# Fitting a nanobody to profilin

The starting design is a 115-residue nanobody for which no dependable position on the target can be predicted. That target is profilin, an actin-binding protein, from Rhynchospora pubera.

Target sequence: MSWENYVQWSLIDPGLTSAAIVGHDGNLFAASQSFSYDKEEIQAILPGLEDPDTLMGKSISLGGTQYSIIKSDRAMVIGAAGSKGVCITKTTQAFIIGICDKPVGVGKCSAIVEKLANHLIEMGL

Starting nanobody: QLQLVESGGGLVQAGGSMRLSCAASRNIGYFLMGWHRQAPGKQRELVAKILLDSTKYADSVKGRFTISRDNTKNTVYLQMNSLKVEDTAVYYCAAFDPRRSREYWGQGTQVTVSS

Backbone model:
């Protein structure tokens, strides 16, 4: 049993297309098979994830897809690329990254990501 | 260190019910908990897992077995109903501690289902 079970059960099974949990240093804790982890992409977005106000009006790239930021604060970073959305939040030790596509929108994506984040934060993770 | 102790195994007739318990030595509320089993001559297989408020079951036990937890007692249960001879195995409790990225296993309890 591993961190991959957290991704599958708490992120993918509820409806996300792909997902990952990465450390604050960008190292991968786990990702769904569908998530294209790229170390350079993750490292490039970390400063913005640590200071989300700086992302407003900008884009982030994940899995080769460029997402335009539509909401960015300490609670949640939300981006869009056509029918796809990305929701990212910070926990005590990690970032949770959820990617959705229709019929799942960013509203449901953010709720799914937030539910896991709240549980991890309660555990000091 | 986390210690896991299984109990509740034994002999049961086919069609019967049995509840296994896994007592943890400390708080397991945030752990990924699971039951695995190993039948004679077979590889160990997942039976059921529980994470937060979500549960998952192997197809062979779905609808018959229920995993649950009581965090006030640091205990995970496996309720086994409609038992079949093919459910005969050693059942193991397992835990994953996400804080330490460590997996822990109990010693196992024998379940024998007779026809």
């Amino acid at each position: 049993m591993s961190w991959e079970n957290y991704v599958q059960w708490s992120l993918i099974d509820p409806g996300l297309t792909s997902a990952a949990i990465v450390g604050h240093d960008g190292n991968l804790f786990a990702a769904s098979q569908s998530f294209s982890y790229d170390k350079e992409e993750i490292q490039a977005i970390l400063p913005g994830l640590e200071d989300p106000d700086t992302l407003m009006g900008k884009s982030i790239s994940l899995g080769g897809t460029q997402y335009s930021i539509i909401k960015s604060d300490r609670a949640m970073v939300i981006g869009a690329a056509g029918s796809k959305g990305v929701c990212i939040t910070k926990t005590t030790q990690a970032f949770i990254i959820g990617i959705c596509d229709k019929p799942v929108g960013v509203g449901k994506c953010s709720a799914i990501v937030e539910k896991l984040a709240n549980h991890l934060i309660e555990m000091g993770l | 260190q986390l210690q896991l102790v299984e109990s509740g195994g034994g002999l049961v007739q086919a069609g019967g019910s049995m509840r296994l318990s896994c007592a943890a030595s400390r708080n397991i509320g945030y752990f990924l908990m699971g039951w695995h089993r190993q039948a004679p001559g077979k590889q160990r297989e997942l039976v059921a897992k529980i994470l937060l408020d979500s549960t998952k079951y192997a197809d062979s036990v779905k609808g018959r077995f229920t995993i649950s937890r009581d965090n006030t007692k640091n205990t995970v249960y496996l309720q086994m109903n409609s038992l079949k001879v093919e459910d005969t195995a050693v059942y193991y409790c397992a835990a994953f501690d996400p804080r330490r990225s460590r997996e822990y296993w109990g010693q196992g309890t024998q379940v024998t289902v007779s026809s």

None of these binders has been made or tested, so every structure and outcome is a computed prediction. Residues are numbered sequentially along each chain, without an antibody numbering scheme. Each mutant is built from the incumbent, the best design so far, and compared with it.

## 1. Lys56Arg and Pro98Arg

What happens when arginine replaces both Lys56 in the binder's CDR2 loop and Pro98 in its CDR3 loop, neither of which has an established partner? The mutant scores below the starting design, which remains the incumbent. Its placement is also uncertain, so contacts cannot explain the drop.

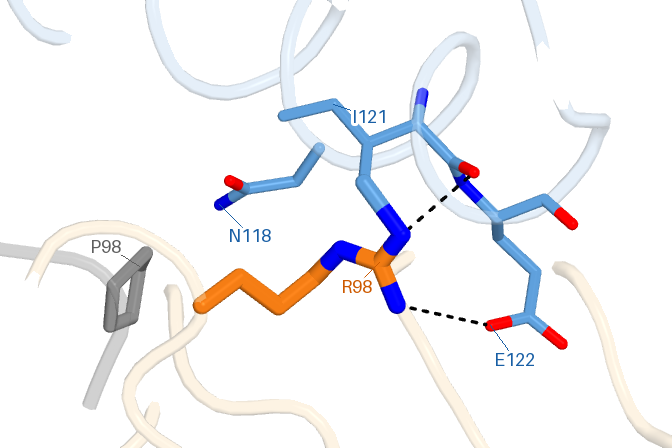
Pro98Arg near target Asn118, Ile121 and Glu122, with the old binder laid onto the new pose, the old side chain gray, the new one orange and target residues blue. Only one of the repeated predictions is pictured each time, with dashes for its possible hydrogen bonds; a bond that most other predictions lack is treated as absent in the text.

## 2. Ser54Met

Does it matter if Ser54, a small CDR2 residue with no assignable contacts, becomes a longer, greasier methionine? The swap is predicted to be tolerated, scoring about level with the incumbent, and is not kept. The nanobody still has no settled position.

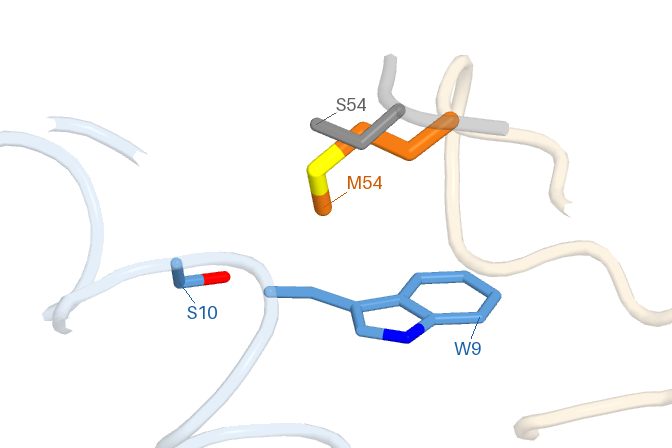
Ser54Met beside target Trp9 and Ser10.

## 3. Phe31Pro

Phe31 in CDR1 likewise has no reliable partner, so what comes of making it a proline? This mutant scores far above the starting design and becomes the incumbent. A definite pose emerges, with binder Pro31 against target Tyr6, His119 and Met123, where helices from the two ends of profilin meet. Proline restricts the backbone and may shape the loop for this surface, or its compact ring may fit where phenylalanine cannot.

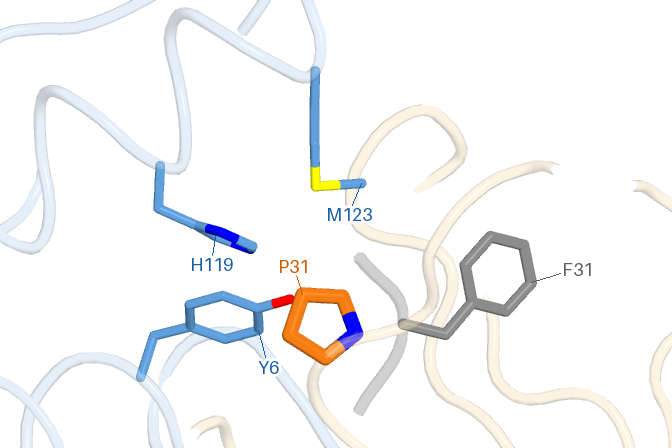
Phe31Pro with target Tyr6, His119 and Met123.

## 4. Leu51Pro

What does proline do in place of CDR2's Leu51, which rests on target Asn5, Tyr6 and Trp9? It is predicted to be harmful, and leucine stays. Pro51 reaches only Trp9, while binder Pro31, Leu32 and Lys56 lose their packing on target Tyr6, Met1 and Trp9, respectively. New contacts, including a salt bridge from binder Lys49 to target Asp13, apparently fail to compensate.

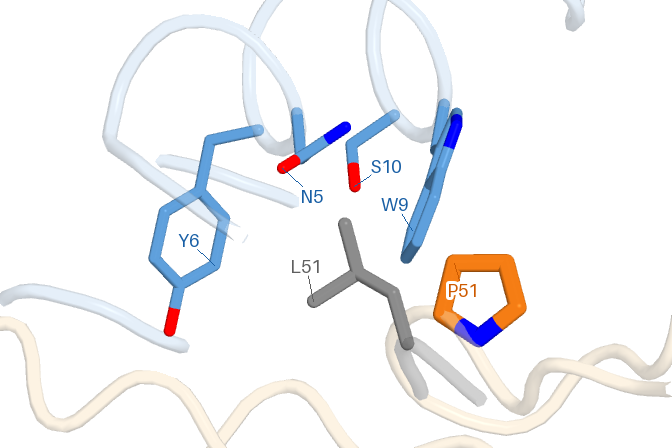
Leu51Pro with target Asn5, Tyr6, Trp9 and Ser10.

## 5. Leu32Gln and Gly34Pro

In CDR1, Leu32 lies against target Met1, Asn5 and Tyr6, and Gly34 grazes Met1. How do glutamine and proline fare in their places? The pair is predicted to be severely damaging, and the pose becomes uncertain. Glutamine may put a polar group into a greasy contact, and proline may distort the backbone, but their effects cannot be separated.

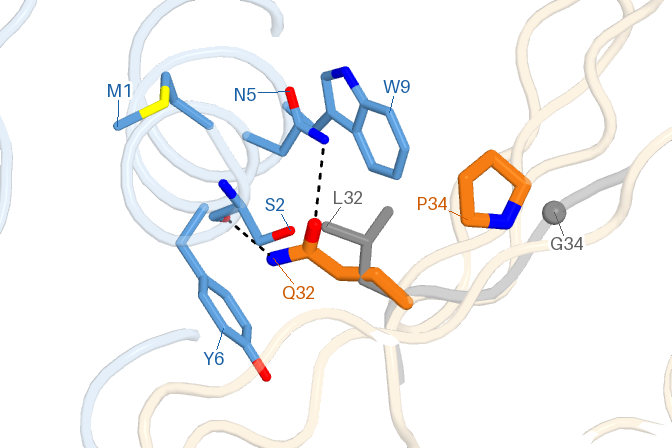
Leu32Gln and Gly34Pro near target Met1, Asn5, Tyr6 and Trp9.

## 6. Lys49Tyr and Asp53Leu

Binder Lys49 leans on target Met1 and Trp9, and binder Asp53 forms a salt bridge with target Lys115. What if these charged residues become tyrosine and leucine? The result scores below the incumbent. Tyr49 keeps the same neighbours, but Leu53 finds no lasting contact, which makes the missing salt bridge a plausible, though unproven, cause.

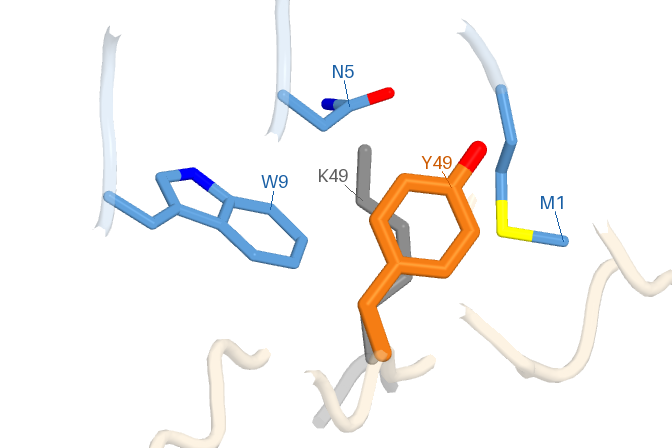
Lys49Tyr beside target Met1, Asn5 and Trp9.

## 7. Pro31Asn and Pro98Leu

The binder's Pro31 meets target Tyr6, His119 and Met123, while its Pro98 meets Trp3, Met123 and Leu125. Where do asparagine at 31 and leucine at 98 leave the design? It scores far below the incumbent and can no longer be placed reliably. Both loops lose a rigid ring and may loosen, though either swap could be responsible.

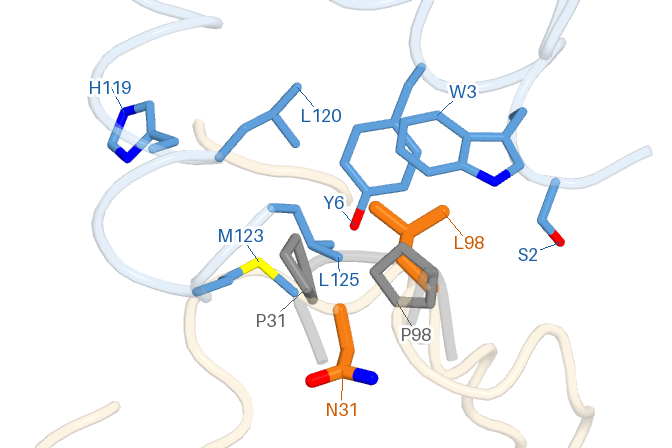
Pro31Asn and Pro98Leu among target Trp3, Tyr6, His119, Met123 and Leu125.

## 8. Pro31Met and Phe96Tyr

CDR3's Phe96 nestles among target Met1, Ser2, Trp3 and Tyr6. What follows if it becomes tyrosine while Pro31, against target Tyr6, His119 and Met123, becomes methionine? The combination is predicted to be very harmful, and no trustworthy pose remains. Losing the proline could suffice, but tyrosine's extra hydroxyl may also be hard to bury.

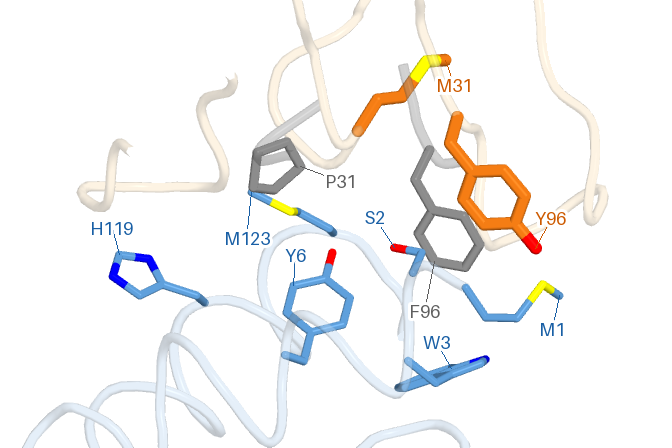
Pro31Met and Phe96Tyr with target Met1, Trp3, Tyr6, His119 and Met123.

## 9. Leu32Val and Arg99Leu

Binder Leu32 touches target Met1, Asn5 and Tyr6, and CDR3's Arg99 lies along target Leu125 while hydrogen bonding to the backbone of Met123. How do valine at 32 and leucine at 99 compare? Together they score below the incumbent. Both keep their packing partners, but the hydrogen bond disappears and binder Pro31 parts from Tyr6. Either loss may contribute.

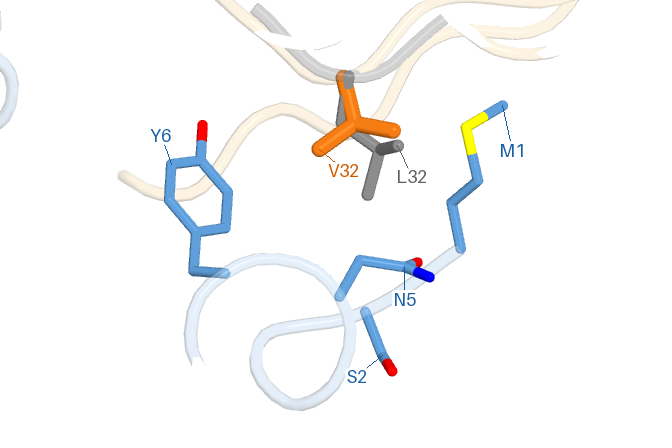
Leu32Val near target Met1, Ser2, Asn5 and Tyr6.

## 10. Pro31Met and Pro98Leu

What about methionine for binder Pro31, beside target Tyr6, His119 and Met123, together with leucine for binder Pro98, beside Trp3, Met123 and Leu125? These swaps are predicted to be highly damaging, leaving the binder's position unresolved. Both newcomers are hydrophobic, which suggests that greasiness cannot replace proline's shape at one or both sites.

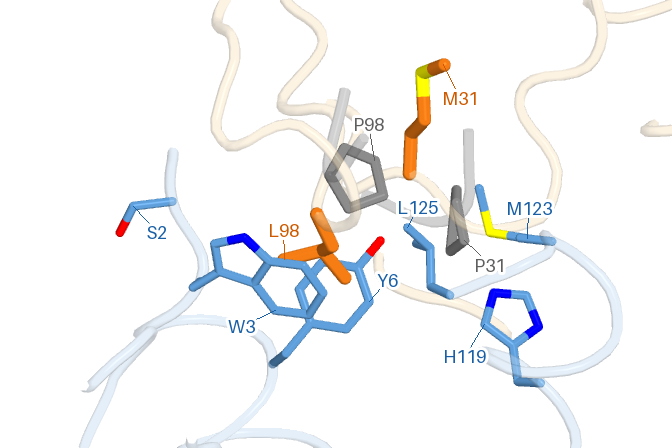
Pro31Met and Pro98Leu, laid onto the incumbent's pose, near target Trp3, Tyr6, His119, Met123 and Leu125.

## 11. Pro98Val and Arg99Val

Binder Pro98 contacts target Trp3, Met123 and Leu125, and binder Arg99 engages Leu125 and the Met123 backbone. What does valine at both positions bring? The mutant scores far below the incumbent and lacks a credible pose. Since the pose survives the loss of arginine in mutant 9, suspicion falls on losing Pro98, although adjacent branched valines could themselves strain the loop.

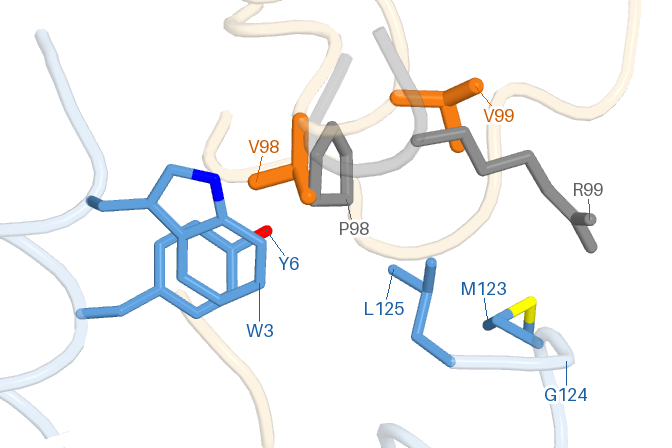
Pro98Val and Arg99Val with target Trp3, Tyr6, Met123 and Leu125.

## 12. Ala94Met

Ala94, at the base of CDR3, only brushes target Met1. How does a long methionine do there? It is predicted to be harmful. Met94 makes no stable target contact, binder Leu32 and Phe96 both lose Met1, and Leu32 also loses Tyr6. The bulk probably displaces its neighbours, outweighing a new hydrogen bond from binder Glu103 to target Ser2.

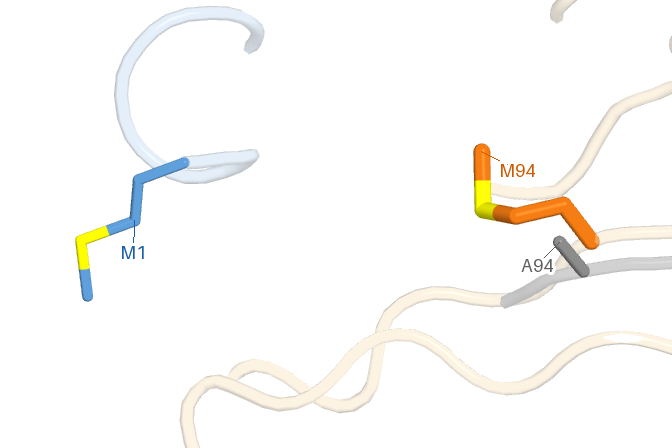
Ala94Met beside target Met1.

## 13. Phe96Val

What is the effect of valine alone in place of binder Phe96, amid target Met1, Ser2, Trp3 and Tyr6? The swap is predicted to be severely damaging, and the pose is no longer dependable. Here the effect belongs to a single position, where valine is probably too small to cover the surface that the aromatic ring spans.

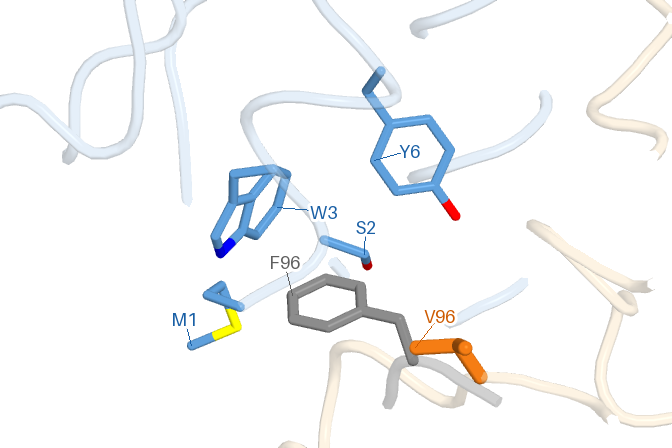
Phe96Val with target Met1, Ser2, Trp3 and Tyr6.

## 14. Phe96Arg

And if that same Phe96, against target Met1, Ser2, Trp3 and Tyr6, becomes a long arginine? This too scores far below the incumbent, with no clear placement. Size alone seems insufficient, and the site appears to favor a flat, nonpolar ring over a flexible, charged chain.

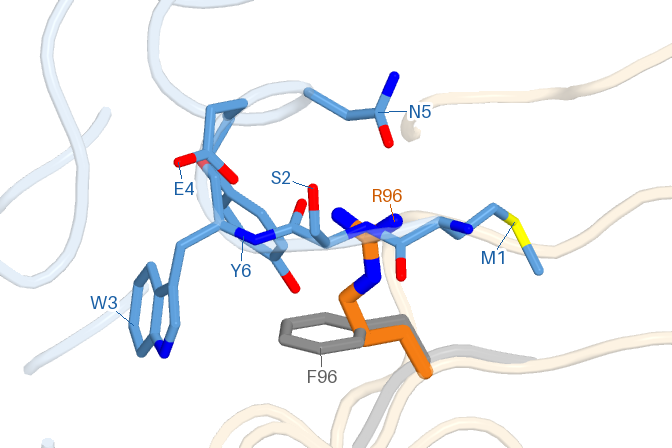
Phe96Arg, laid onto the incumbent's pose, near target residues Met1 through Tyr6.

## 15. Ser54Met and Ala94Gly

Binder Ser54 sits on target Trp9, and binder Ala94 skims target Met1. What happens when the first grows to methionine and the second shrinks to glycine? The pair is predicted to be helpful, and both swaps pass into the new incumbent. Met54 reaches target Ser10 as well as Trp9, Gly94 still hardly meets Met1, and the binder's framework Trp105 now settles against Met1.

Methionine may cover more of the helix, while glycine may free up room, consistent with the harm from Ala94Met. Neither earns sole credit, because Ser54Met's neutral showing alone comes from a design without a settled pose.

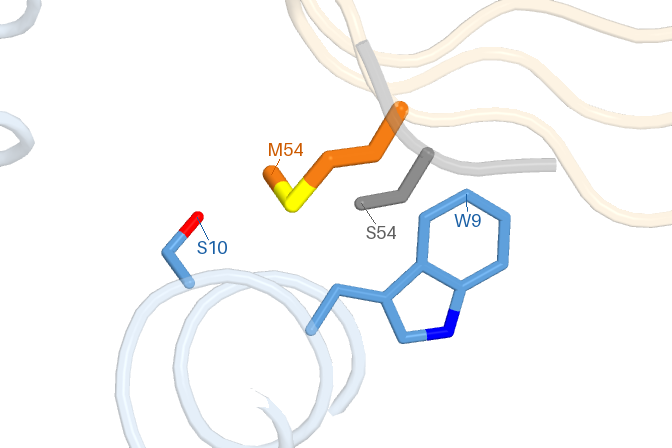
Ser54Met with target Trp9 and Ser10.

## 16. Lys56Val

Binder Lys56 lies across target Trp9 and forms a salt bridge with Asp13. How does valine serve in its place? The mutant scores far below the incumbent. Val56 still touches Trp9 but cannot pair with Asp13, and added packing from binder Pro98 onto target Tyr6 and Met123 does not rescue it. The lost charge pair is the likely reason.

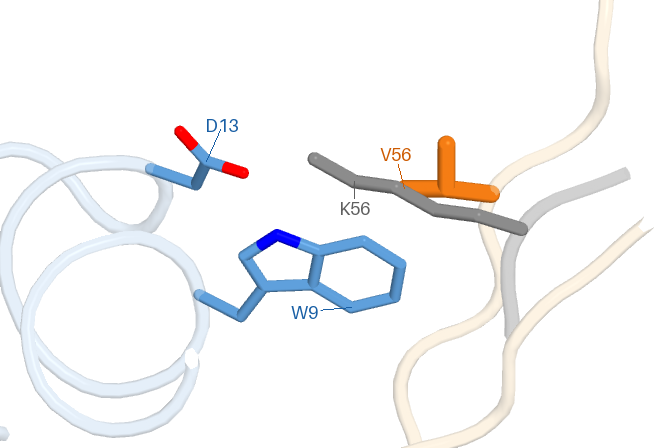
Lys56Val beside target Trp9 and Asp13.

## 17. Leu52Phe and Ser101Asp

CDR2's Leu52 touches target His119, and CDR3's Ser101 hydrogen bonds to target Trp3. What comes of phenylalanine at 52 and aspartate at 101? The combination is predicted to be strongly advantageous and becomes the incumbent. Phe52 spans target Tyr6, Leu116 and His119, whereas Asp101 gives up the hydrogen bond and scarcely reaches Trp3. The ring bridging both helices is the more plausible source of the gain, but neither swap is tried alone.

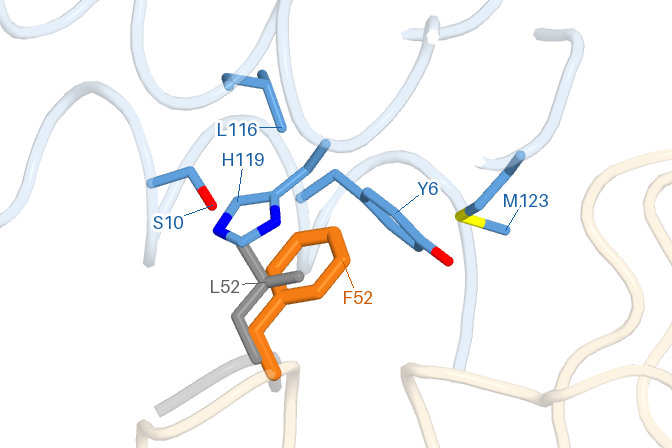
Leu52Phe among target Tyr6, Ser10, Leu116, His119 and Met123.

## What this profilin wants from a binder

The best design overall is mutant 17, carrying Phe31Pro, Leu52Phe, Ser54Met, Ala94Gly and Ser101Asp. It scores far above the starting design, and its interface is predicted with confidence.

Final nanobody: QLQLVESGGGLVQAGGSMRLSCAASRNIGYPLMGWHRQAPGKQRELVAKILFDMTKYADSVKGRFTISRDNTKNTVYLQMNSLKVEDTAVYYCGAFDPRRDREYWGQGTQVTVSS

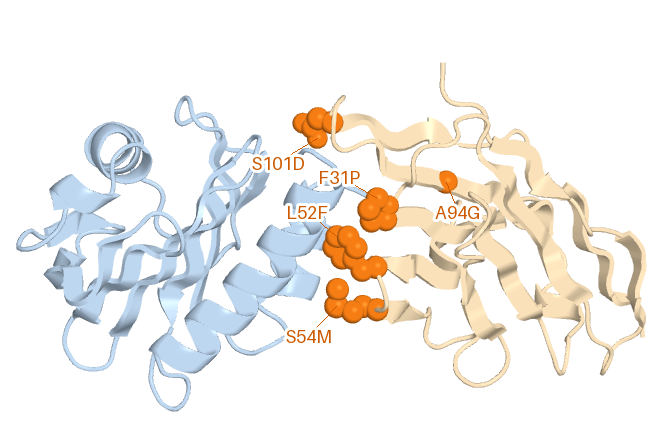
The whole final complex, with the target pale blue, the binder pale orange and side chains that differ from the start as orange spheres.

The predictions favor a closely fitted, largely nonpolar face against profilin's terminal helices and chain ends. The clearest single-swap evidence supports proline at binder position 31, which finishes against target Met123, and phenylalanine at 96, against target Met1, Ser2, Trp3 and Tyr6. Leucine is preferred to proline at 51, beside target Tyr6 and Trp9. Paired swaps give less certain support to the binder's Leu32, Phe52, Met54 and Pro98. A small residue at 94 appears to leave room around target Met1.

Around that face, the predictions favor specific polar partners, above all binder Lys56 opposite target Asp13. More tentatively, they support keeping binder Arg99 for the backbone of target Met123, and binder Asp53, although its salt bridge to target Lys115 is not among the final contacts.

They weigh against replacing the prolines at 31 and 98, adding proline at 51 or possibly 34, crowding position 94, putting a small or charged side chain at 96, and trading a charged residue that has a partner for a merely greasy one.